# Exploring an antibody interface with a Clostridium helix-turn-helix protein

The target is a helix-turn-helix domain protein from Clostridium, possibly shown here as just one domain. The site is a surface of helices and adjoining loops that mixes charged and hydrophobic side chains. Nothing here is tested in an assay: every structure and every effect on binding is a model's prediction.

Target sequence: MIKETRQEKRITQSKLARNLGISKGYLSKLEKHPSLCNPNVNLILKLSKELTVDPVKIFLYFIKEKKN

Starting antibody Fv: VH: QVQLVQSGAEVKKPGSSVKVSCKASGGDFDFFDYSWVRQAPGQGLEWMGRIFPYLGTTNYAQKFQGRVTITADKSTSTAYMELSSLRSEDTAVYYCARLLELDGGRGTLPLYWGQGTLVTVSS VL: DIQMTQSPSSVSASVGDRVTITCRASQGISNYLAWYQQTPGKAPKLLIYAASTLQSGVPSRFSGSGSGTDFTLTISSLQPEDFATYYCQQFNSDPLTFGPGTKVDIK

Predicted starting complex, target first:
Amino acid sequence: MIKETRQEKRITQSKLARNLGISKGYLSKLEKHPSLCNPNVNLILKLSKELTVDPVKIFLYFIKEKKN
Amino acid sequence: QVQLVQSGAEVKKPGSSVKVSCKASGGDFDFFDYSWVRQAPGQGLEWMGRIFPYLGTTNYAQKFQGRVTITADKSTSTAYMELSSLRSEDTAVYYCARLLELDGGRGTLPLYWGQGTLVTVSS
Amino acid sequence: DIQMTQSPSSVSASVGDRVTITCRASQGISNYLAWYQQTPGKAPKLLIYAASTLQSGVPSRFSGSGSGTDFTLTISSLQPEDFATYYCQQFNSDPLTFGPGTKVDIK
């Protein structure tokens, strides 16, 4: 959902990473391997702002395939 | 690119039910909202309800509350709309749509549309 | 429910004409207004959302303005492919509601 929404809004990985205050490499990991990432609440809220998506949906996307 | 492919046209008798399918491809199905919108011949557009497939949560327009059921099958990336107690006034083209979100989900609106499914209700 | 109205109900126009369509909401909807184009036999196509933002791939001859209750869609120079019906739609609150449509026909 993160990559798809970014592409729909025509935002480059470089621009989104800059606006989030993270590396392009970390953004690529968030998009490709969400189950291996532990974004904090601030990053989830920034993603919500930049992608205009409900932060609850972003949270659910990152926890979907996580192991406890 | 996201594509929504709907089931074929149906002819139904008054008092029966219809279930229309909408298969999504080219994107993440579970984490986007889907709506059903209908259009009677020569008429405007009428929103019926929405679903968020990951949670299965729905919201229906009051006009259809009690007659419409919107569901999703995450394993097949398919949304469904079932309308019961059909009347001649239910003759319409039924569209599914994937919604665009704005302002942290505060506003959502149809962006990608299926091709439409004609449902004809006649005796 | 938020009622949406449109004016005119139809317009006859020639290629190259400037066409203006208005939409009114029964209560304030801020900028939560979209415009759709529909040609016969096809699904609606999103043109404009948030009152004035062009959807990706929509020609710049389309523009939207307004906020609150009064909104306008303008086609600056009508092209042959623009003969269609245009709907406004509020997305401020459920149920989503559409205007009755404005048909743009060849003069």

Numbering runs sequentially along each chain, with no antibody scheme applied. Binder residues are labelled heavy or light, and all others belong to the target.

At the start, the heavy chain supplies nearly all the contacts. Its CDR-H1 and CDR-H2 loops cover the region around target M1, L60 and K64, while CDR-H3 reaches E4, E8, T52 and K57. Each variant is built on, and compared with, the best design so far, called the working design.

## 1. Heavy R98I and D103T

Both mutations lie in CDR-H3. Heavy R98 forms salt bridges with target E4 and E8, whereas heavy D103 only grazes T52.

The model says the pair greatly weakens the interface, and it is discarded. The variant cannot be placed reliably on the target. Isoleucine has no charge to offer the glutamates, a plausible cause, although D103T may share the blame.

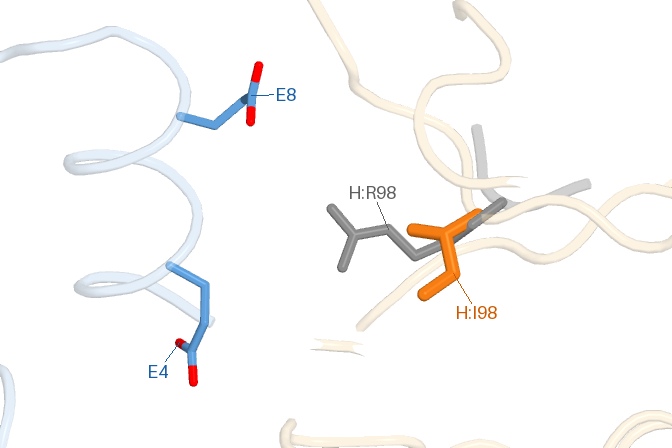
Heavy R98I near target E4 and E8, with the old side chain gray, the new one orange and target residues blue. Each close-up shows one of several predicted models, with close polar atoms joined by dashes; some don't hold up in repeat predictions, and the text doesn't count them.

## 2. Heavy F31H

Heavy F31, in CDR-H1, rests its ring against target M1, L60, Y61 and K64.

According to the structural model, F31H decreases binding, so phenylalanine stays. Histidine keeps the other contacts but loses L60, which heavy F52 now touches, and backbone hydrogen bonds between CDR-H3 and T52 shift or disappear. A smaller, more polar ring probably suits this largely hydrophobic patch less well.

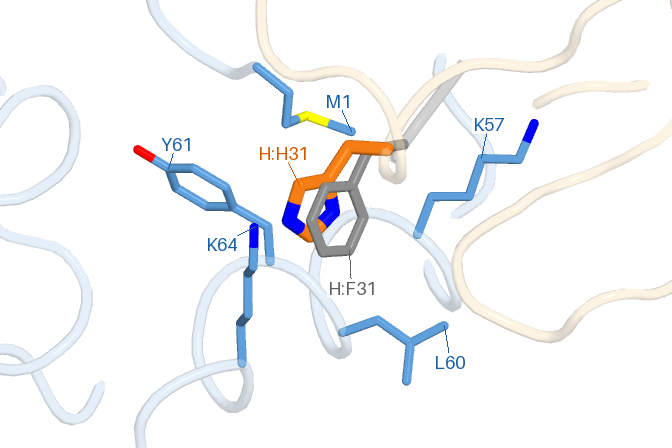
Heavy F31H with target M1, L60, Y61 and K64.

## 3. Heavy F31A

This mutation trims the same phenylalanine, seated against target M1, L60, Y61 and K64, to a methyl group.

With F31A, the predicted association seems to deteriorate sharply, and the mutation is dropped. No trustworthy bound arrangement emerges. Alanine removes the ring while adding little chemistry of its own, so the result suggests that the ring helps anchor the antibody.

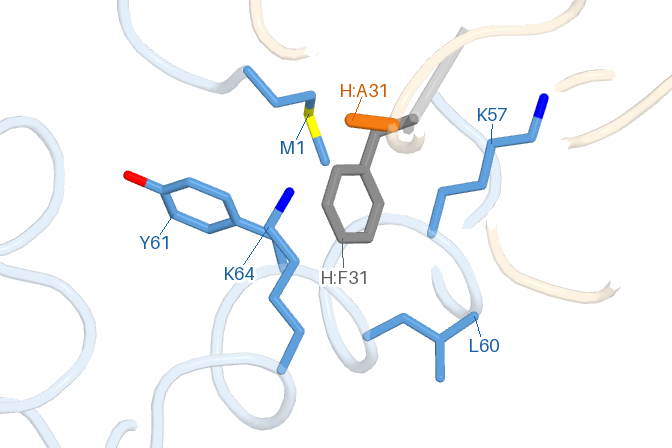
Heavy F31A beside target M1, L60, Y61 and K64.

## 4. Heavy T108Y

Heavy T108 sits in CDR-H3 without any consistent contact with the target.

T108Y is predicted to improve binding greatly and joins the working design. The tyrosine hydrogen bonds to target K57. Nearby, heavy L111 meets E8 and heavy E101 gains a backbone hydrogen bond to K9, while heavy G105 loses its bond to T52. The longer side chain likely spans a gap that threonine cannot, and the loop's adjustment may also contribute.

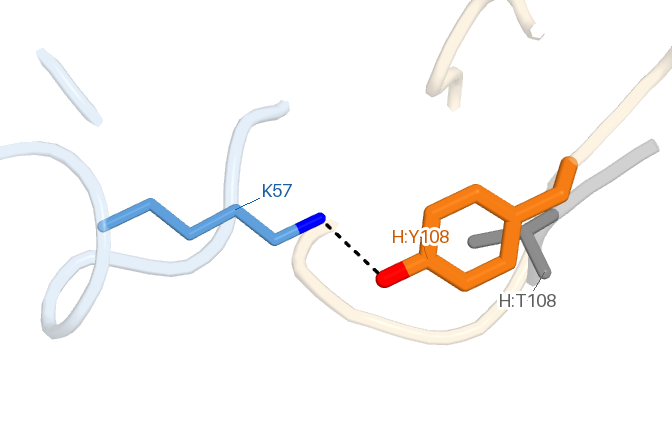
Heavy T108Y and target K57.

## 5. Heavy D33E and E101L

Heavy D33 in CDR-H1 and heavy E101 in CDR-H3 both form salt bridges with target K57. Heavy E101 also lies against V53 and hydrogen bonds with K9, T52 and D54.

The model says these mutations severely weaken the interface, and neither is kept. The complex has no dependable predicted geometry. Lengthening one acid and making the other hydrophobic probably disrupts the pairing around K57, but their effects cannot be separated.

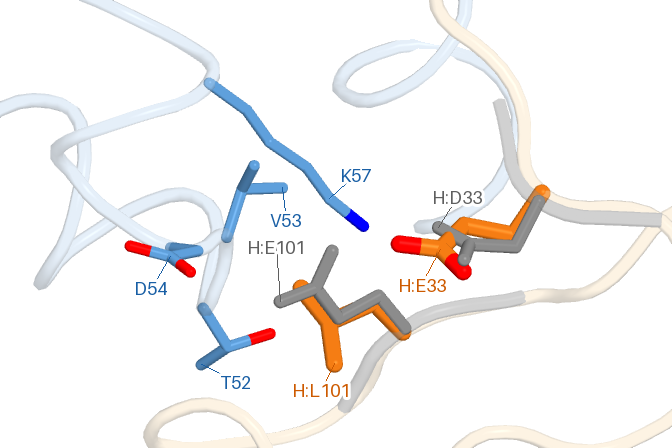
Heavy E101L and D33E, laid onto the earlier design's pose, with target T52, V53, D54 and K57.

## 6. Heavy F31N

Here a small polar amide replaces the heavy F31 ring that touches target M1, L60, Y61 and K64.

According to the structural model, F31N decreases binding, and the working design stands. Asparagine reaches only M1. Heavy F52 and Y54 make new contacts with L60, apparently without making up the loss. Like histidine and alanine, asparagine offers less hydrophobic surface than phenylalanine, which may explain all three results.

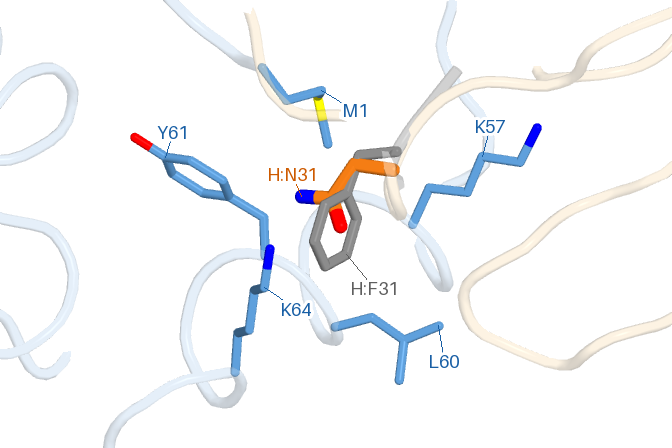
Heavy F31N among target M1, L60, Y61 and K64.

## 7. Heavy D28N

Heavy D28, in CDR-H1, touches and hydrogen bonds with target M1 and E4, but its negative charge sits close to that of E4.

With D28N, the modelled association seems to hold, and without a gain the aspartate remains. Asparagine removes the like-charge pairing and hydrogen bonds to E4, yet gives up the bond to the M1 backbone. These changes may roughly cancel.

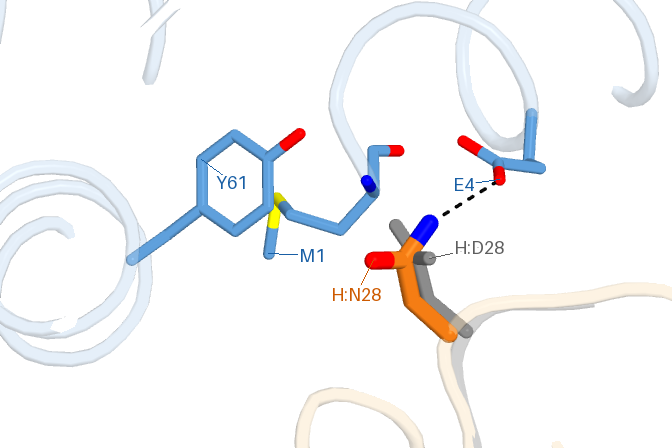
Heavy D28N near target M1, E4 and Y61.

## 8. Heavy L102M

Heavy L102, in CDR-H3, makes only glancing contact with target K9 and T52.

L102M is predicted to improve binding and is carried forward. The new residue hydrogen bonds to T52 through its backbone, heavy L100 meets E8, and heavy Y112 gains a hydrogen bond to E8. In exchange, heavy Y108 loses its bond to K57 and heavy E101 nears the like charge of D54. Flexible, unbranched methionine may help indirectly by letting the loop settle.

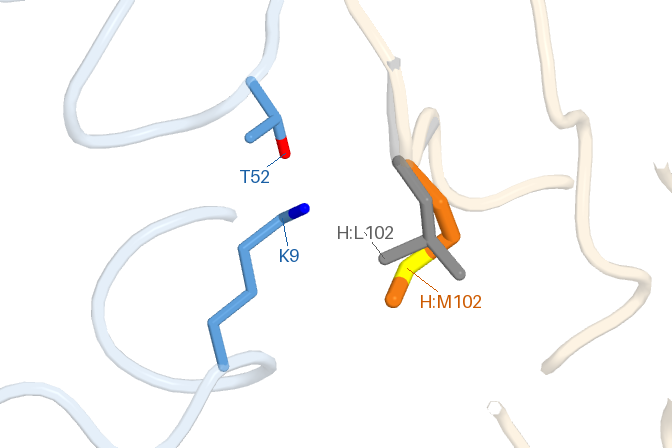
Heavy L102M with target K9 and T52.

## 9. Heavy D33T and light S56H

Heavy D33 pairs with the positive charge of target K57. Light S56, in CDR-L2, now just brushes R10.

The model says the combination greatly weakens the interface, so it is set aside. The antibody's position on the target becomes uncertain. Neutral threonine cannot form the salt bridge, making D33T the likelier cause, though neither mutation is tried alone.

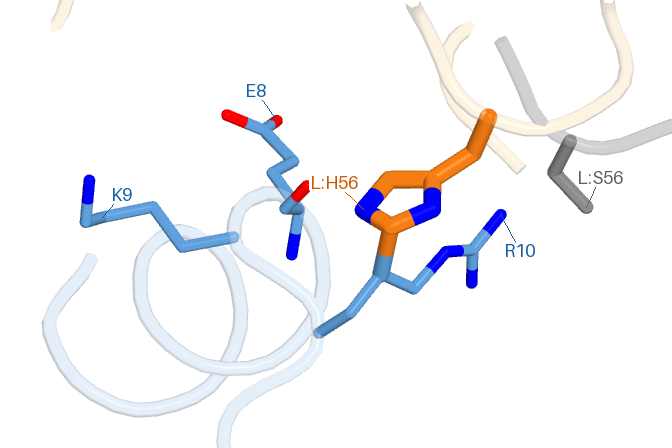
Light S56H near target E8, K9 and R10.

## 10. Heavy G104F

Heavy G104, in CDR-H3, shares a backbone-to-backbone hydrogen bond with target T52.

According to the structural model, G104F leaves binding essentially unaffected, and glycine is retained. The backbone bond survives, the ring lies against S48, K49 and T52, and heavy Y108 recovers its bond to K57. There is room for bulk here, but covering these polar residues appears to add little.

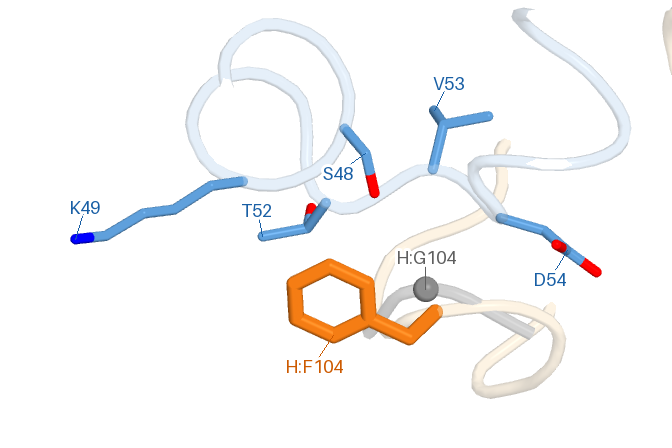
Heavy G104F alongside target S48, K49 and T52.

## 11. Heavy L100Y and light T53R

Heavy L100, in CDR-H3, nestles against target E8 and K9. Light T53, in CDR-L2, scarcely reaches R10.

With both mutations, the predicted association seems to deteriorate badly, and they are rejected. Tyrosine keeps the leucine's contacts and adds a hydrogen bond to K9, but heavy L111 and Y112 lose their packing against E8. The arginine finds no stable partner. Crowding by tyrosine or repulsion between the arginine and R10 could be responsible; the contacts do not settle which.

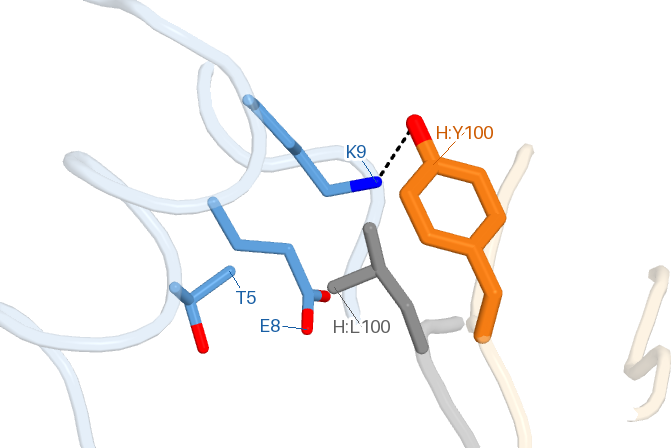
Heavy L100Y with target T5, E8 and K9.

## 12. Heavy G27T and D103N

Heavy G27, in CDR-H1, lies at the fringe of target E4, and heavy D103, in CDR-H3, skims T52.

The pair is predicted to improve binding, and both enter the working design. Threonine hydrogen bonds to E4, while asparagine stays marginal at T52. The heavy R98 salt bridge to E4 and the heavy Y108 bond to K57 also return. A hydroxyl suits the glutamate, but removing a negative charge from CDR-H3 may help too, so the credit belongs to the pair.

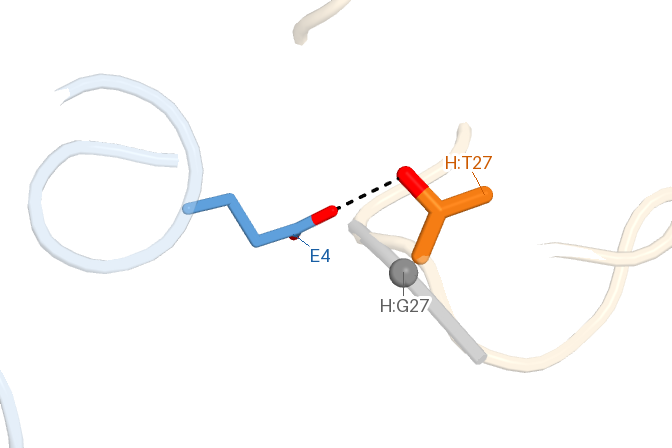
Heavy G27T and target E4.

## 13. Light S56T

Light S56 has only a faint contact with target R10. Threonine keeps its hydroxyl and adds a methyl group.

The model says S56T leaves the interface about as strong as before, so it is not adopted. Threonine does hydrogen bond to R10, but at the edge of an interface, water probably serves the arginine about as well.

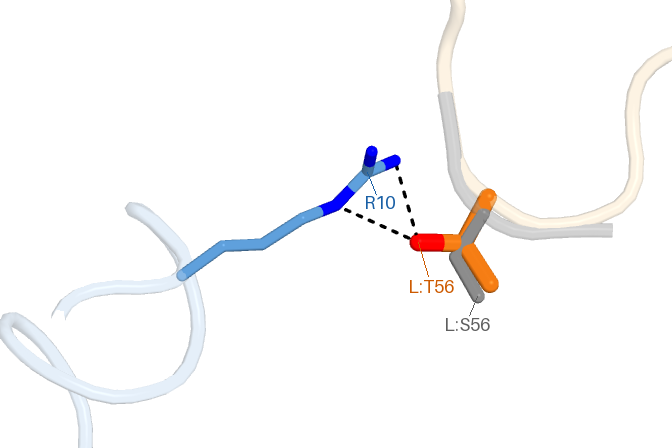
Light S56T beside target R10.

## 14. Light S56A

This mutation removes the hydroxyl from light S56, on the margin of target R10.

According to the structural model, S56A leaves binding about the same, and serine stays. Alanine likewise hardly touches R10, suggesting that the hydroxyl contributes little.

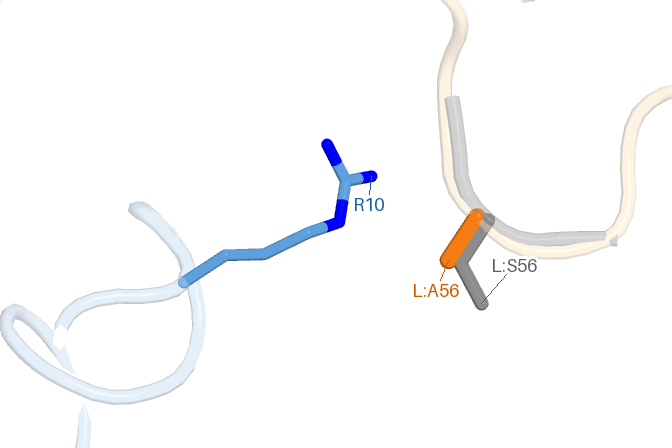
Light S56A near target R10.

## 15. Light S56Q

Glutamine puts a longer polar side chain in place of light S56, which only grazes target R10.

With S56Q, the computed association seems to hold, and the working design is unchanged. The extra reach produces no firmer contact with R10. Together with the threonine and alanine results, this points to a tolerant, peripheral position.

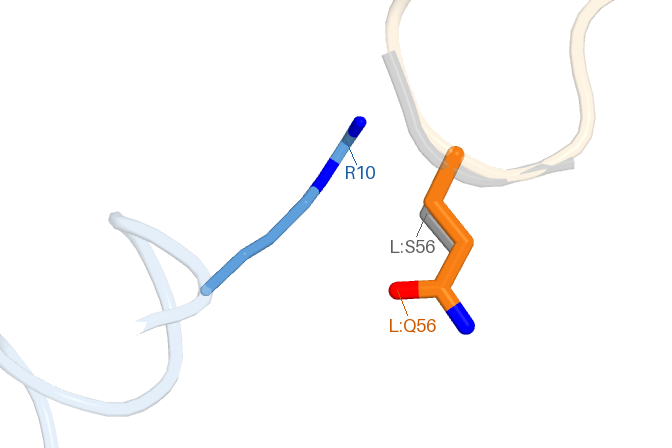
Light S56Q with target R10.

## The resulting design

The best design overall is variant 12, carrying heavy G27T, L102M, D103N and T108Y with the original light chain. It is predicted to bind far better than the starting antibody, and its interface is modelled with confidence.

Final sequence: VH: QVQLVQSGAEVKKPGSSVKVSCKASGTDFDFFDYSWVRQAPGQGLEWMGRIFPYLGTTNYAQKFQGRVTITADKSTSTAYMELSSLRSEDTAVYYCARLLEMNGGRGYLPLYWGQGTLVTVSS VL: DIQMTQSPSSVSASVGDRVTITCRASQGISNYLAWYQQTPGKAPKLLIYAASTLQSGVPSRFSGSGSGTDFTLTISSLQPEDFATYYCQQFNSDPLTFGPGTKVDIK

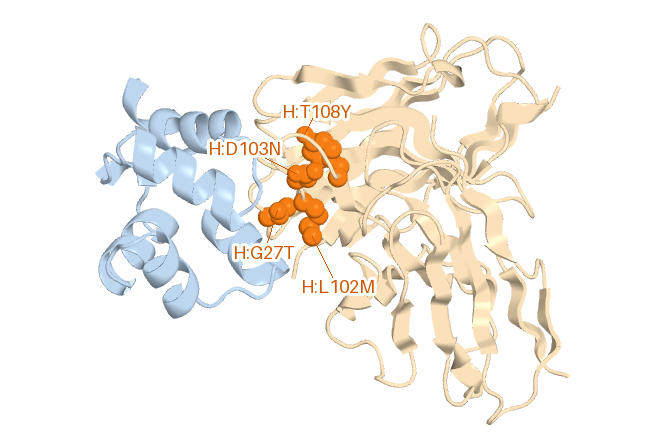
The whole final complex, with the target pale blue, the binder pale orange and side chains that differ from the start as orange spheres.

## What this target wants from a binder

The predictions favor a large hydrophobic ring at heavy 31 against target M1, L60, Y61 and K64, with heavy F32, Y54 and L55 nearby. Around K57, they favor the acids heavy D33 and E101 together with tyrosine at heavy 108. Target E4 and E8 suit a positive charge at heavy 98 and hydroxyls at heavy 27 and 112. Along T52, the contacts are mainly backbone hydrogen bonds, with methionine preferred to leucine at heavy 102. Support for heavy 27, 33, 98, 101 and 103 comes from paired mutations, so their individual roles are less certain.

The predictions argue against smaller or more polar residues at heavy 31, against disturbing the salt bridges, and against combining heavy L100Y with light T53R. The substitutions tried singly at heavy 28, heavy 104 and light 56 are tolerated but bring no predicted gain, even when they add a contact.